# A helix and a strand against ribosomal protein uL15

The starting design was an 86-residue minibinder that sat on its target through two elements, its first helix and a short strand. The target was large ribosomal subunit protein uL15 from ray-finned fishes (Actinopteri), possibly just one domain of it. All the structures here were computed, and every verdict on binding came from a prediction about the interface, with nothing measured.

Target sequence: MRHYHLKRNTLFCPTINLDKLWTLVSEQTRVNYSKKPDGPAPIIDVVRAGFFKVLGKGKLPKQPVIVKAKYFSRRAEEKIKGVGGACVLTA

Starting binder: SPAYYRVLARMLMLGRRNPSEADIERLLSRMSYRALLLYASMMRDVLEGREHGGVRISFGSDESNRRVYRILLRYIARRRRGEVPQ

Co-folded model of the target and the binder:
Amino acid sequence: MRHYHLKRNTLFCPTINLDKLWTLVSEQTRVNYSKKPDGPAPIIDVVRAGFFKVLGKGKLPKQPVIVKAKYFSRRAEEKIKGVGGACVLTA
Amino acid sequence: SPAYYRVLARMLMLGRRNPSEADIERLLSRMSYRALLLYASMMRDVLEGREHGGVRISFGSDESNRRVYRILLRYIARRRRGEVPQ
Repeated sequence: MRHYHLKRNTLFCPTINLDKLWTLVSEQTRVNYSKKPDGPAPIIDVVRAGFFKVLGKGKLPKQPVIVKAKYFSRRAEEKIKGVGGACVLTA
Repeated sequence: SPAYYRVLARMLMLGRRNPSEADIERLLSRMSYRALLLYASMMRDVLEGREHGGVRISFGSDESNRRVYRILLRYIARRRRGEVPQ
């Protein structure tokens, strides 16, 4: 098969909403961090899970979380910060 | 860097409460001098909207972050002069 003039101008940007964010960690990890409200926040790296952008649909549990992604919607950023978390933007 | 995320976690612990300056200094007193310098560089990048090592972080409010940063810089200076316990 030949692809002399194949154009690739579509943007590849898999997205995940906030209501699915915690499904990216093991159940044991989620439970362990939930027992330590004054402890360190868990890190959720959505890029390692195959997502580039975090969108703001849904609710986050009131539990601090550090989220690593290439992009965040404004709504997602506000909600993550609202639970005491941080958005870490990676190139 | 594991050191980066350990410092970030402590930054967030401070952000969950409205801590007094004394409470902030108590947390800072448990950090190595190198960790304090890293903390200060990260806070400066947050306040200036800059990347740190190809990474940019967003957390808390601008007002709260500026307050903590001022206290942090003062504490680093005191640590450097030997005016607080190591």

Along the binder's first helix, Tyr5, Leu8, Ala9 and Leu12 covered a mostly nonpolar target patch that included Pro40, Ile43 and Ile66, while Arg16 hydrogen bonded to the backbone of a target loop. The binder's strand, Arg56 to Ser58, paired with the target strand running through Cys87, Val88 and Leu89.

Each variant was compared with the parent sequence, meaning the best design up to that point.

## The first helix and the paired strands

M13S put a small polar side chain in place of the binder's Met13, which only grazed the target's Asp38 and Gly39. Carrying this mutation, the binder was predicted to bind like the parent sequence. Ser13 made no lasting contact with the target, and the methionine had probably offered little to lose. Met13 stayed.

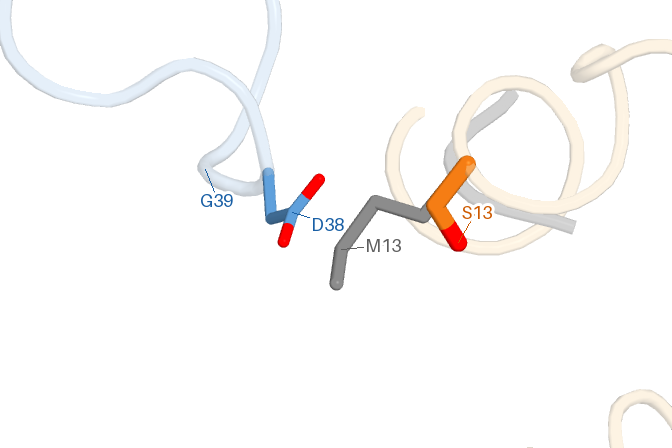
M13S near Asp38 and Gly39, with the old side chain in gray, the new one in orange and target residues in blue. Here and below, any dashes link polar atoms that lie close in one sampled model; the text goes by what most predictions agree on, which may be fewer bonds.

S58A removed the hydroxyl from the binder's Ser58. That residue hydrogen bonded to the target's Glu77 and paired, backbone to backbone, with Cys87. With alanine in place, the binder was expected to hold the target more loosely. The complex could not be modelled with confidence, so the explanation is an inference: a methyl group cannot donate a hydrogen bond to Glu77. The mutation was dropped.

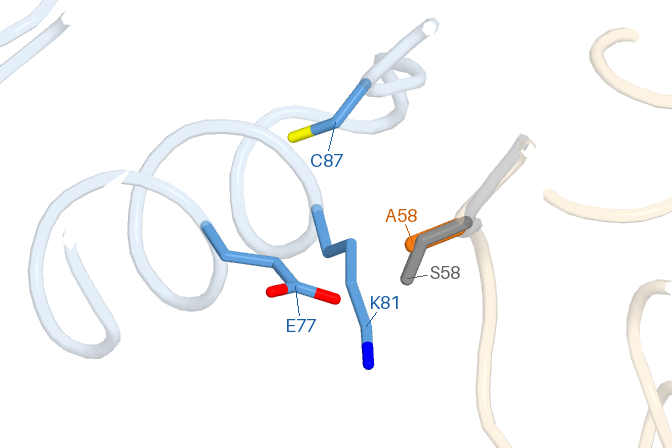
S58A with the target's Glu77, Lys81 and Cys87.

S58W replaced the same serine, and its hydroxyl bond to Glu77, with a large aromatic ring. Relative to the parent sequence, this sharply lowered predicted affinity. Again no reliable binding arrangement emerged. Tryptophan was probably too bulky for a site where two backbones must lie close together, and Ser58 was retained.

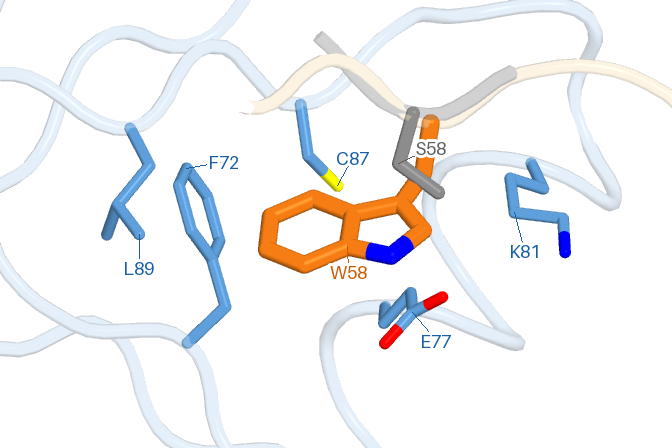
S58W among the target's Phe72, Glu77, Lys81, Cys87 and Leu89.

Back on the helix, L12M changed a binder leucine that rested against the target's Ile66, Gly85 and Ala86. For this variant, predicted binding was essentially unchanged. Methionine reached the same residues, which suggests that either hydrophobic side chain could cover the patch. Leu12 remained.

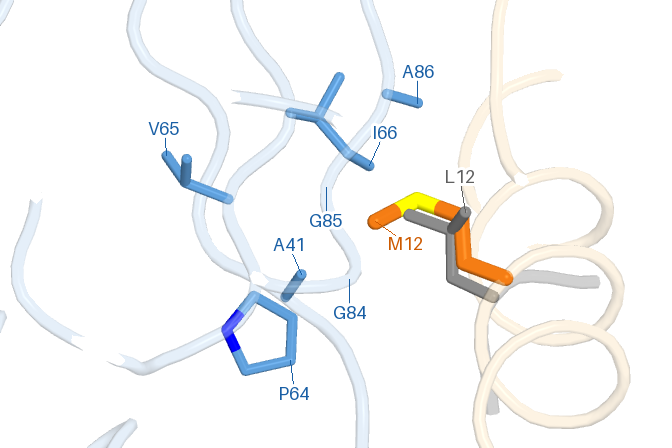
L12M and the target surface around Ile66, Gly85 and Ala86.

## The strand and its flanking loops

R56L altered the binder's Arg56, which both leaned on the target's Leu89 and hydrogen bonded to it through the backbone. Carrying leucine, the binder was predicted to bind far worse than the parent sequence, and it was set aside. There was no trustworthy model of the new contacts. Leucine can in principle make the same backbone bond, so the loss probably involved arginine's long reach or positive charge.

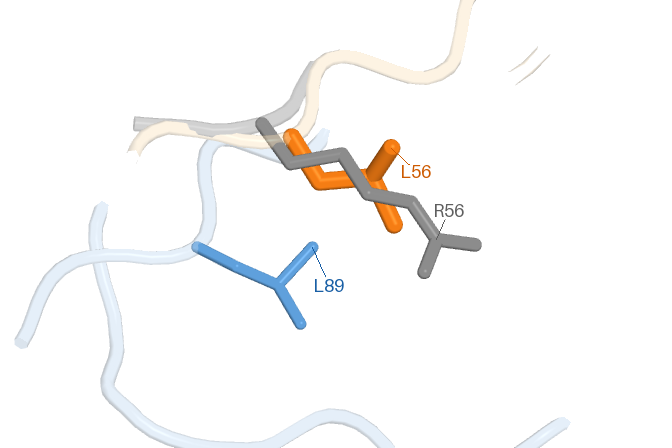
R56L beside the target's Leu89.

V55E introduced an acid in the loop just before the strand, where the binder's Val55 lay against the target's Val88. Once the mutation was made, the binder was expected to grip the target more tightly. Glu55 kept the Val88 contact, added one with Thr90 and formed a salt bridge with the target's Lys68. Elsewhere, the binder's Gly60 lost a backbone hydrogen bond to Lys81.

Glutamate likely suited this spot because its methylene groups could lie on the valine while its charged tip reached the lysine. This variant became the parent sequence.

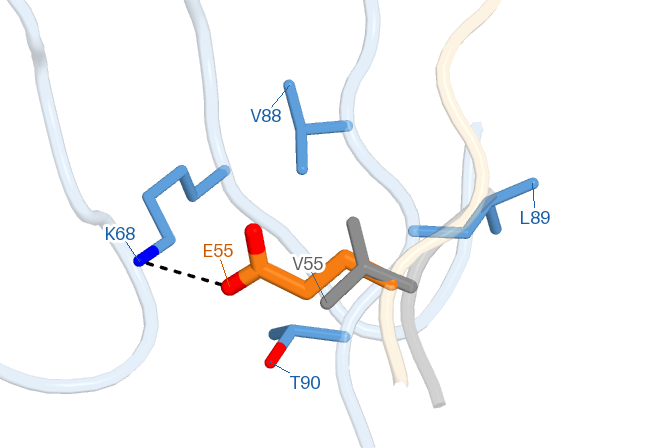
V55E with the target's Lys68, Val88, Leu89 and Thr90.

At the other end of the strand, G60A added a methyl group to the binder's Gly60, which now only brushed the target's Lys81. Against the new parent sequence, computed affinity stayed about level. Ala60 touched Lys81 just as lightly, so the loop apparently had room for a methyl but no use for it. Glycine was kept.

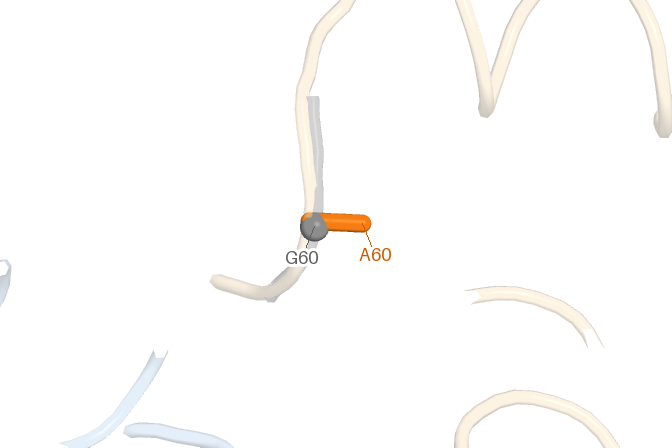
G60A, with no target residue close enough to be drawn.

R56E reversed the charge of the binder's Arg56, the strand partner of the target's Leu89. For this variant, predicted binding deteriorated severely, and no dependable complex was obtained. Repulsion from the target's nearby Glu77 may have contributed, but it cannot explain the loss with neutral leucine. Both replacements removed a long, positively charged side chain, which seems the likelier common cause. Arg56 stayed.

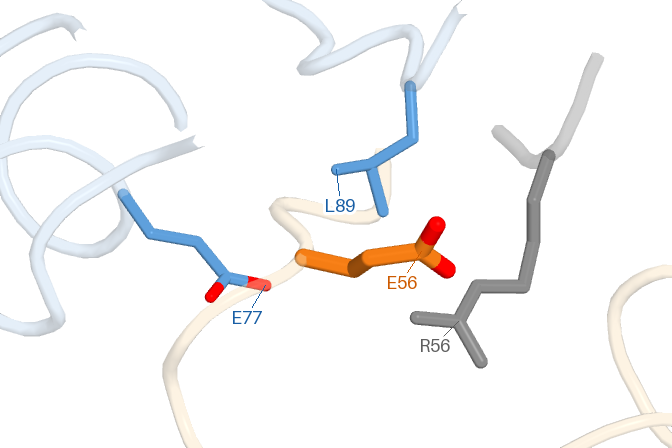
R56E laid onto the earlier design's pose, with the target's Glu77 and Leu89.

S58N placed an amide at the binder's Ser58, which in this parent sequence hydrogen bonded to both Glu77 and Lys81 of the target. Carrying asparagine, the binder was predicted to bind about as well as before. Asn58 preserved those bonds and the backbone pairing with Cys87, and it also pressed against Lys81. The binder's Gly60 regained its bond to Lys81, while Arg16 lost a contact with the target's Gly84. A compact group that can donate and accept hydrogen bonds appeared sufficient here, but with no clear gain the serine remained.

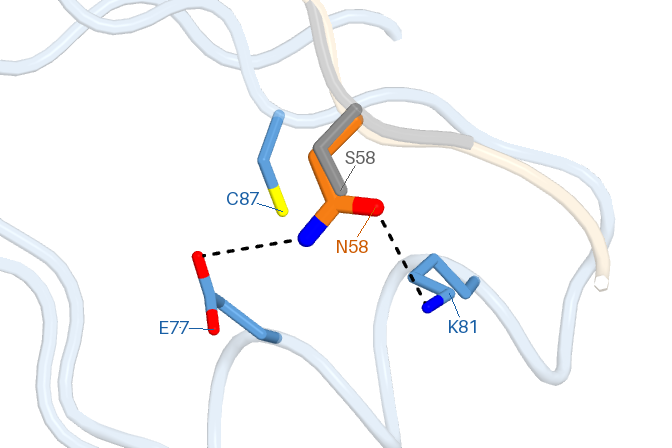
S58N with the target's Glu77, Lys81 and Cys87.

E55I exchanged the binder's Glu55 for a branched hydrophobic residue, in place of the side chain that bridged to the target's Lys68 and lay across Val88 and Thr90. With this change, the modelled binder held the target more loosely. Ile55 had no salt bridge and only skimmed Val88 and Leu89. Both valine and isoleucine had now trailed glutamate, pointing to the value of its charge and reach, and Glu55 was kept.

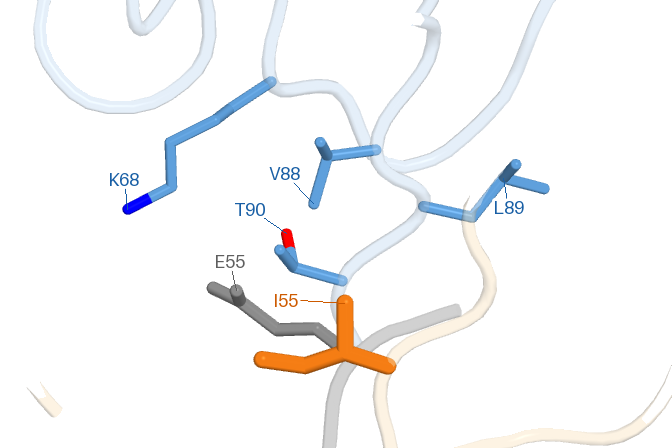
E55I near the target's Lys68, Val88, Leu89 and Thr90.

## The rim of the interface and beyond

R6E reversed a charge on the first helix, at a binder arginine with no steady contact with the target. Compared with the parent sequence, it raised predicted affinity by a large margin. Glu6 made no steady contact either, but the contacts around it shifted. The binder's Tyr5 picked up the target's Ile66 and gave up a hydrogen bond to Lys68, while Ala9 settled against Ala41 and formed a backbone hydrogen bond with it. Leu12 lost touch with the target's Ala86, and Arg16 with Gly84.

Both proteins were rich in basic residues, so the reversal may have eased repulsion and let the helix seat differently, though the contacts alone do not establish that. The variant, now carrying V55E and R6E, became the parent sequence.

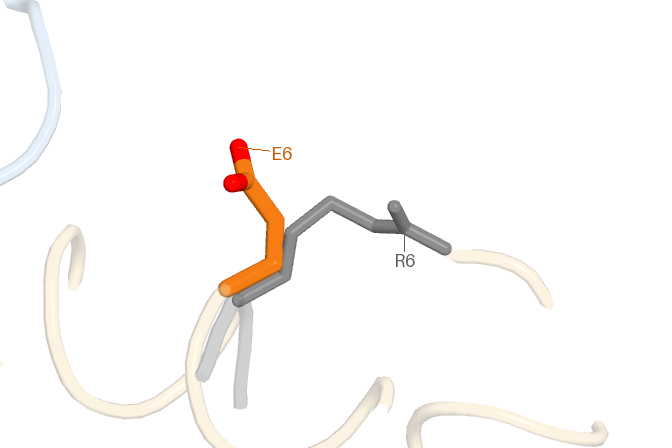
R6E, with no target residue near enough to be shown.

G53E added an acid at the binder's Gly53, a loop residue ahead of the strand that did not consistently touch the target. For this variant, binding was predicted to fall off steeply. Glu53 also stayed clear of the target, so the contacts offer no explanation. Glycine can adopt backbone angles that other residues resist, and the loop may have needed that freedom to position the strand. Gly53 was retained.

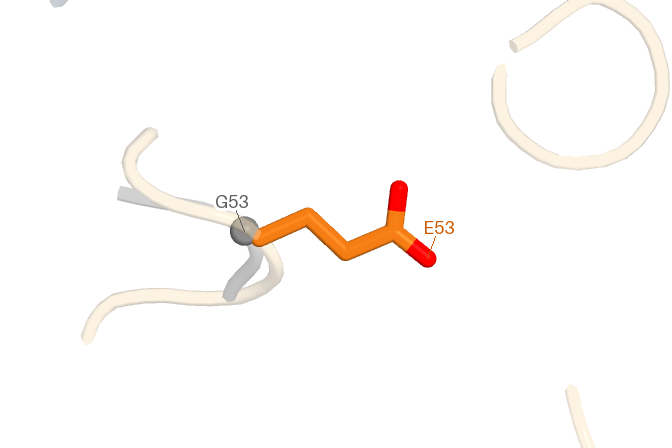
G53E, with no target residue within drawing range.

A22E put an acid on the binder's second helix, where Ala22 had no regular contact with the target. Carrying it, the binder was expected to bind much like the parent sequence, which stayed as it was. Glu22 found no target partner. Together with G53E, this suggested that added negative charge was no general recipe and that its placement mattered.

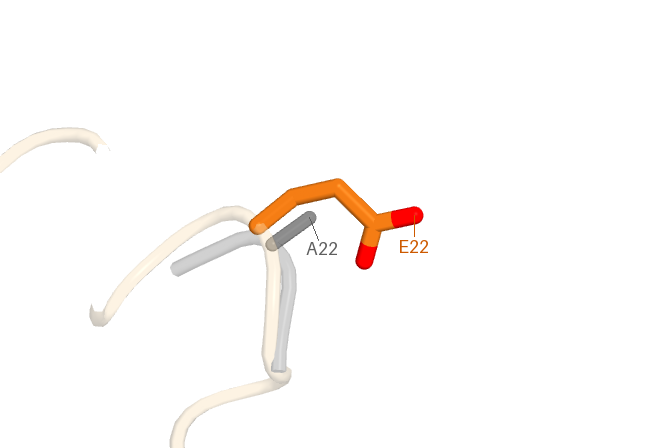
A22E, with no target residue close enough to appear.

M13A shortened the binder's Met13, which in the current parent sequence nestled against the target's Pro40, Ala41 and Pro64. After this mutation, the binder was predicted to hold the target as before. Ala13 made only glancing contacts with Pro64 and the loop from Pro37 to Ala41. As with serine earlier, losing the long side chain seemed to cost little, even though it now looked well packed. Met13 was left in place.

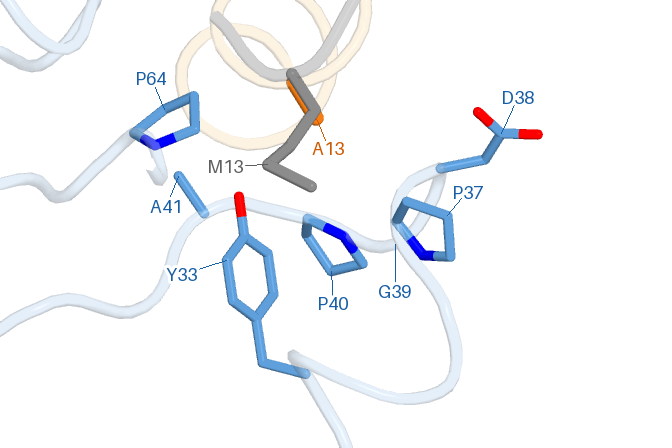
M13A facing the target's Tyr33, Pro64 and the loop from Pro37 to Ala41.

## The strand against Val88 and Glu77

I57L moved the branch point of the binder's Ile57, which sat against the target's Val88. With the parent sequence as the baseline, this greatly lowered computed affinity. Leu57 still touched Val88, but the helix lost contacts that had arrived with R6E: Tyr5 left the target's Ile66, and Ala9 lost both its packing and its backbone bond with Ala41. Tyr5 returned to bonding with Lys68, and Leu12 to touching Ala86.

Isoleucine's branch near the backbone favors strand geometry, and its shape may also have helped hold the strand and helix in register. Ile57 stayed.

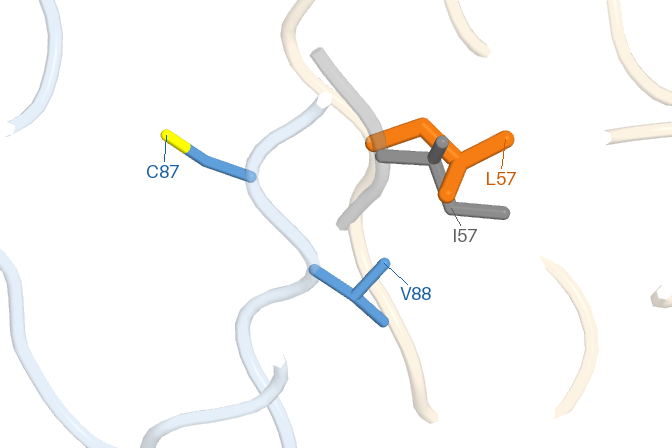
I57L beside the target's Cys87 and Val88.

S58T added a methyl group to the binder's Ser58, whose hydroxyl bonded to the target's Glu77 and Lys81. For this variant, predicted binding held roughly steady, and serine was kept. Thr58 maintained the Glu77 bond and the backbone pairing with Cys87, but not the bond to Lys81. Serine, asparagine and threonine all bonded to Glu77, making it the likelier essential partner.

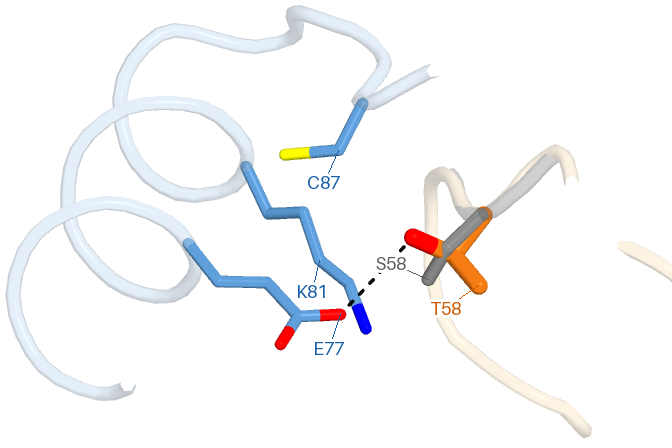
S58T with the target's Glu77, Lys81 and Cys87.

## The whole interface

The best design overall carried R6E and V55E. It was predicted to bind far better than the starting design, with a confidently modelled interface.

Final binder: SPAYYEVLARMLMLGRRNPSEADIERLLSRMSYRALLLYASMMRDVLEGREHGGERISFGSDESNRRVYRILLRYIARRRRGEVPQ

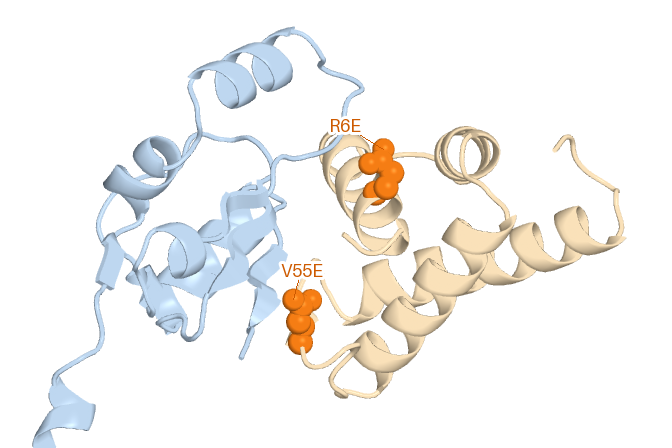
The final complex, with the target in pale blue, the binder in pale orange and the side chains changed by R6E and V55E as orange spheres.

The predictions favored a binder strand paired with the target's Cys87 to Leu89, and they were particular about its side chains. They preferred glutamate at binder position 55 to reach Lys68, arginine at 56 over Leu89, isoleucine at 57 against Val88, and a small polar residue at 58 to bond with Glu77.

On the helix, the favored model covered the target's Pro40, Ala41, Ile43 and Ile66 with Tyr5, Leu8, Ala9 and Leu12, while Arg16 bonded to the Lys62 backbone and Arg17 paired with Asp38. Of those binder residues only Leu12 was varied, and methionine served about equally well. Glutamate was strongly preferred to arginine at position 6, despite making no steady contact, whereas positions 13, 22 and 60 tolerated the changes tried.

The predictions argued against branched hydrophobic residues at 55, leucine or glutamate at 56, leucine at 57, alanine or tryptophan at 58, and replacing the loop glycine at 53 with glutamate.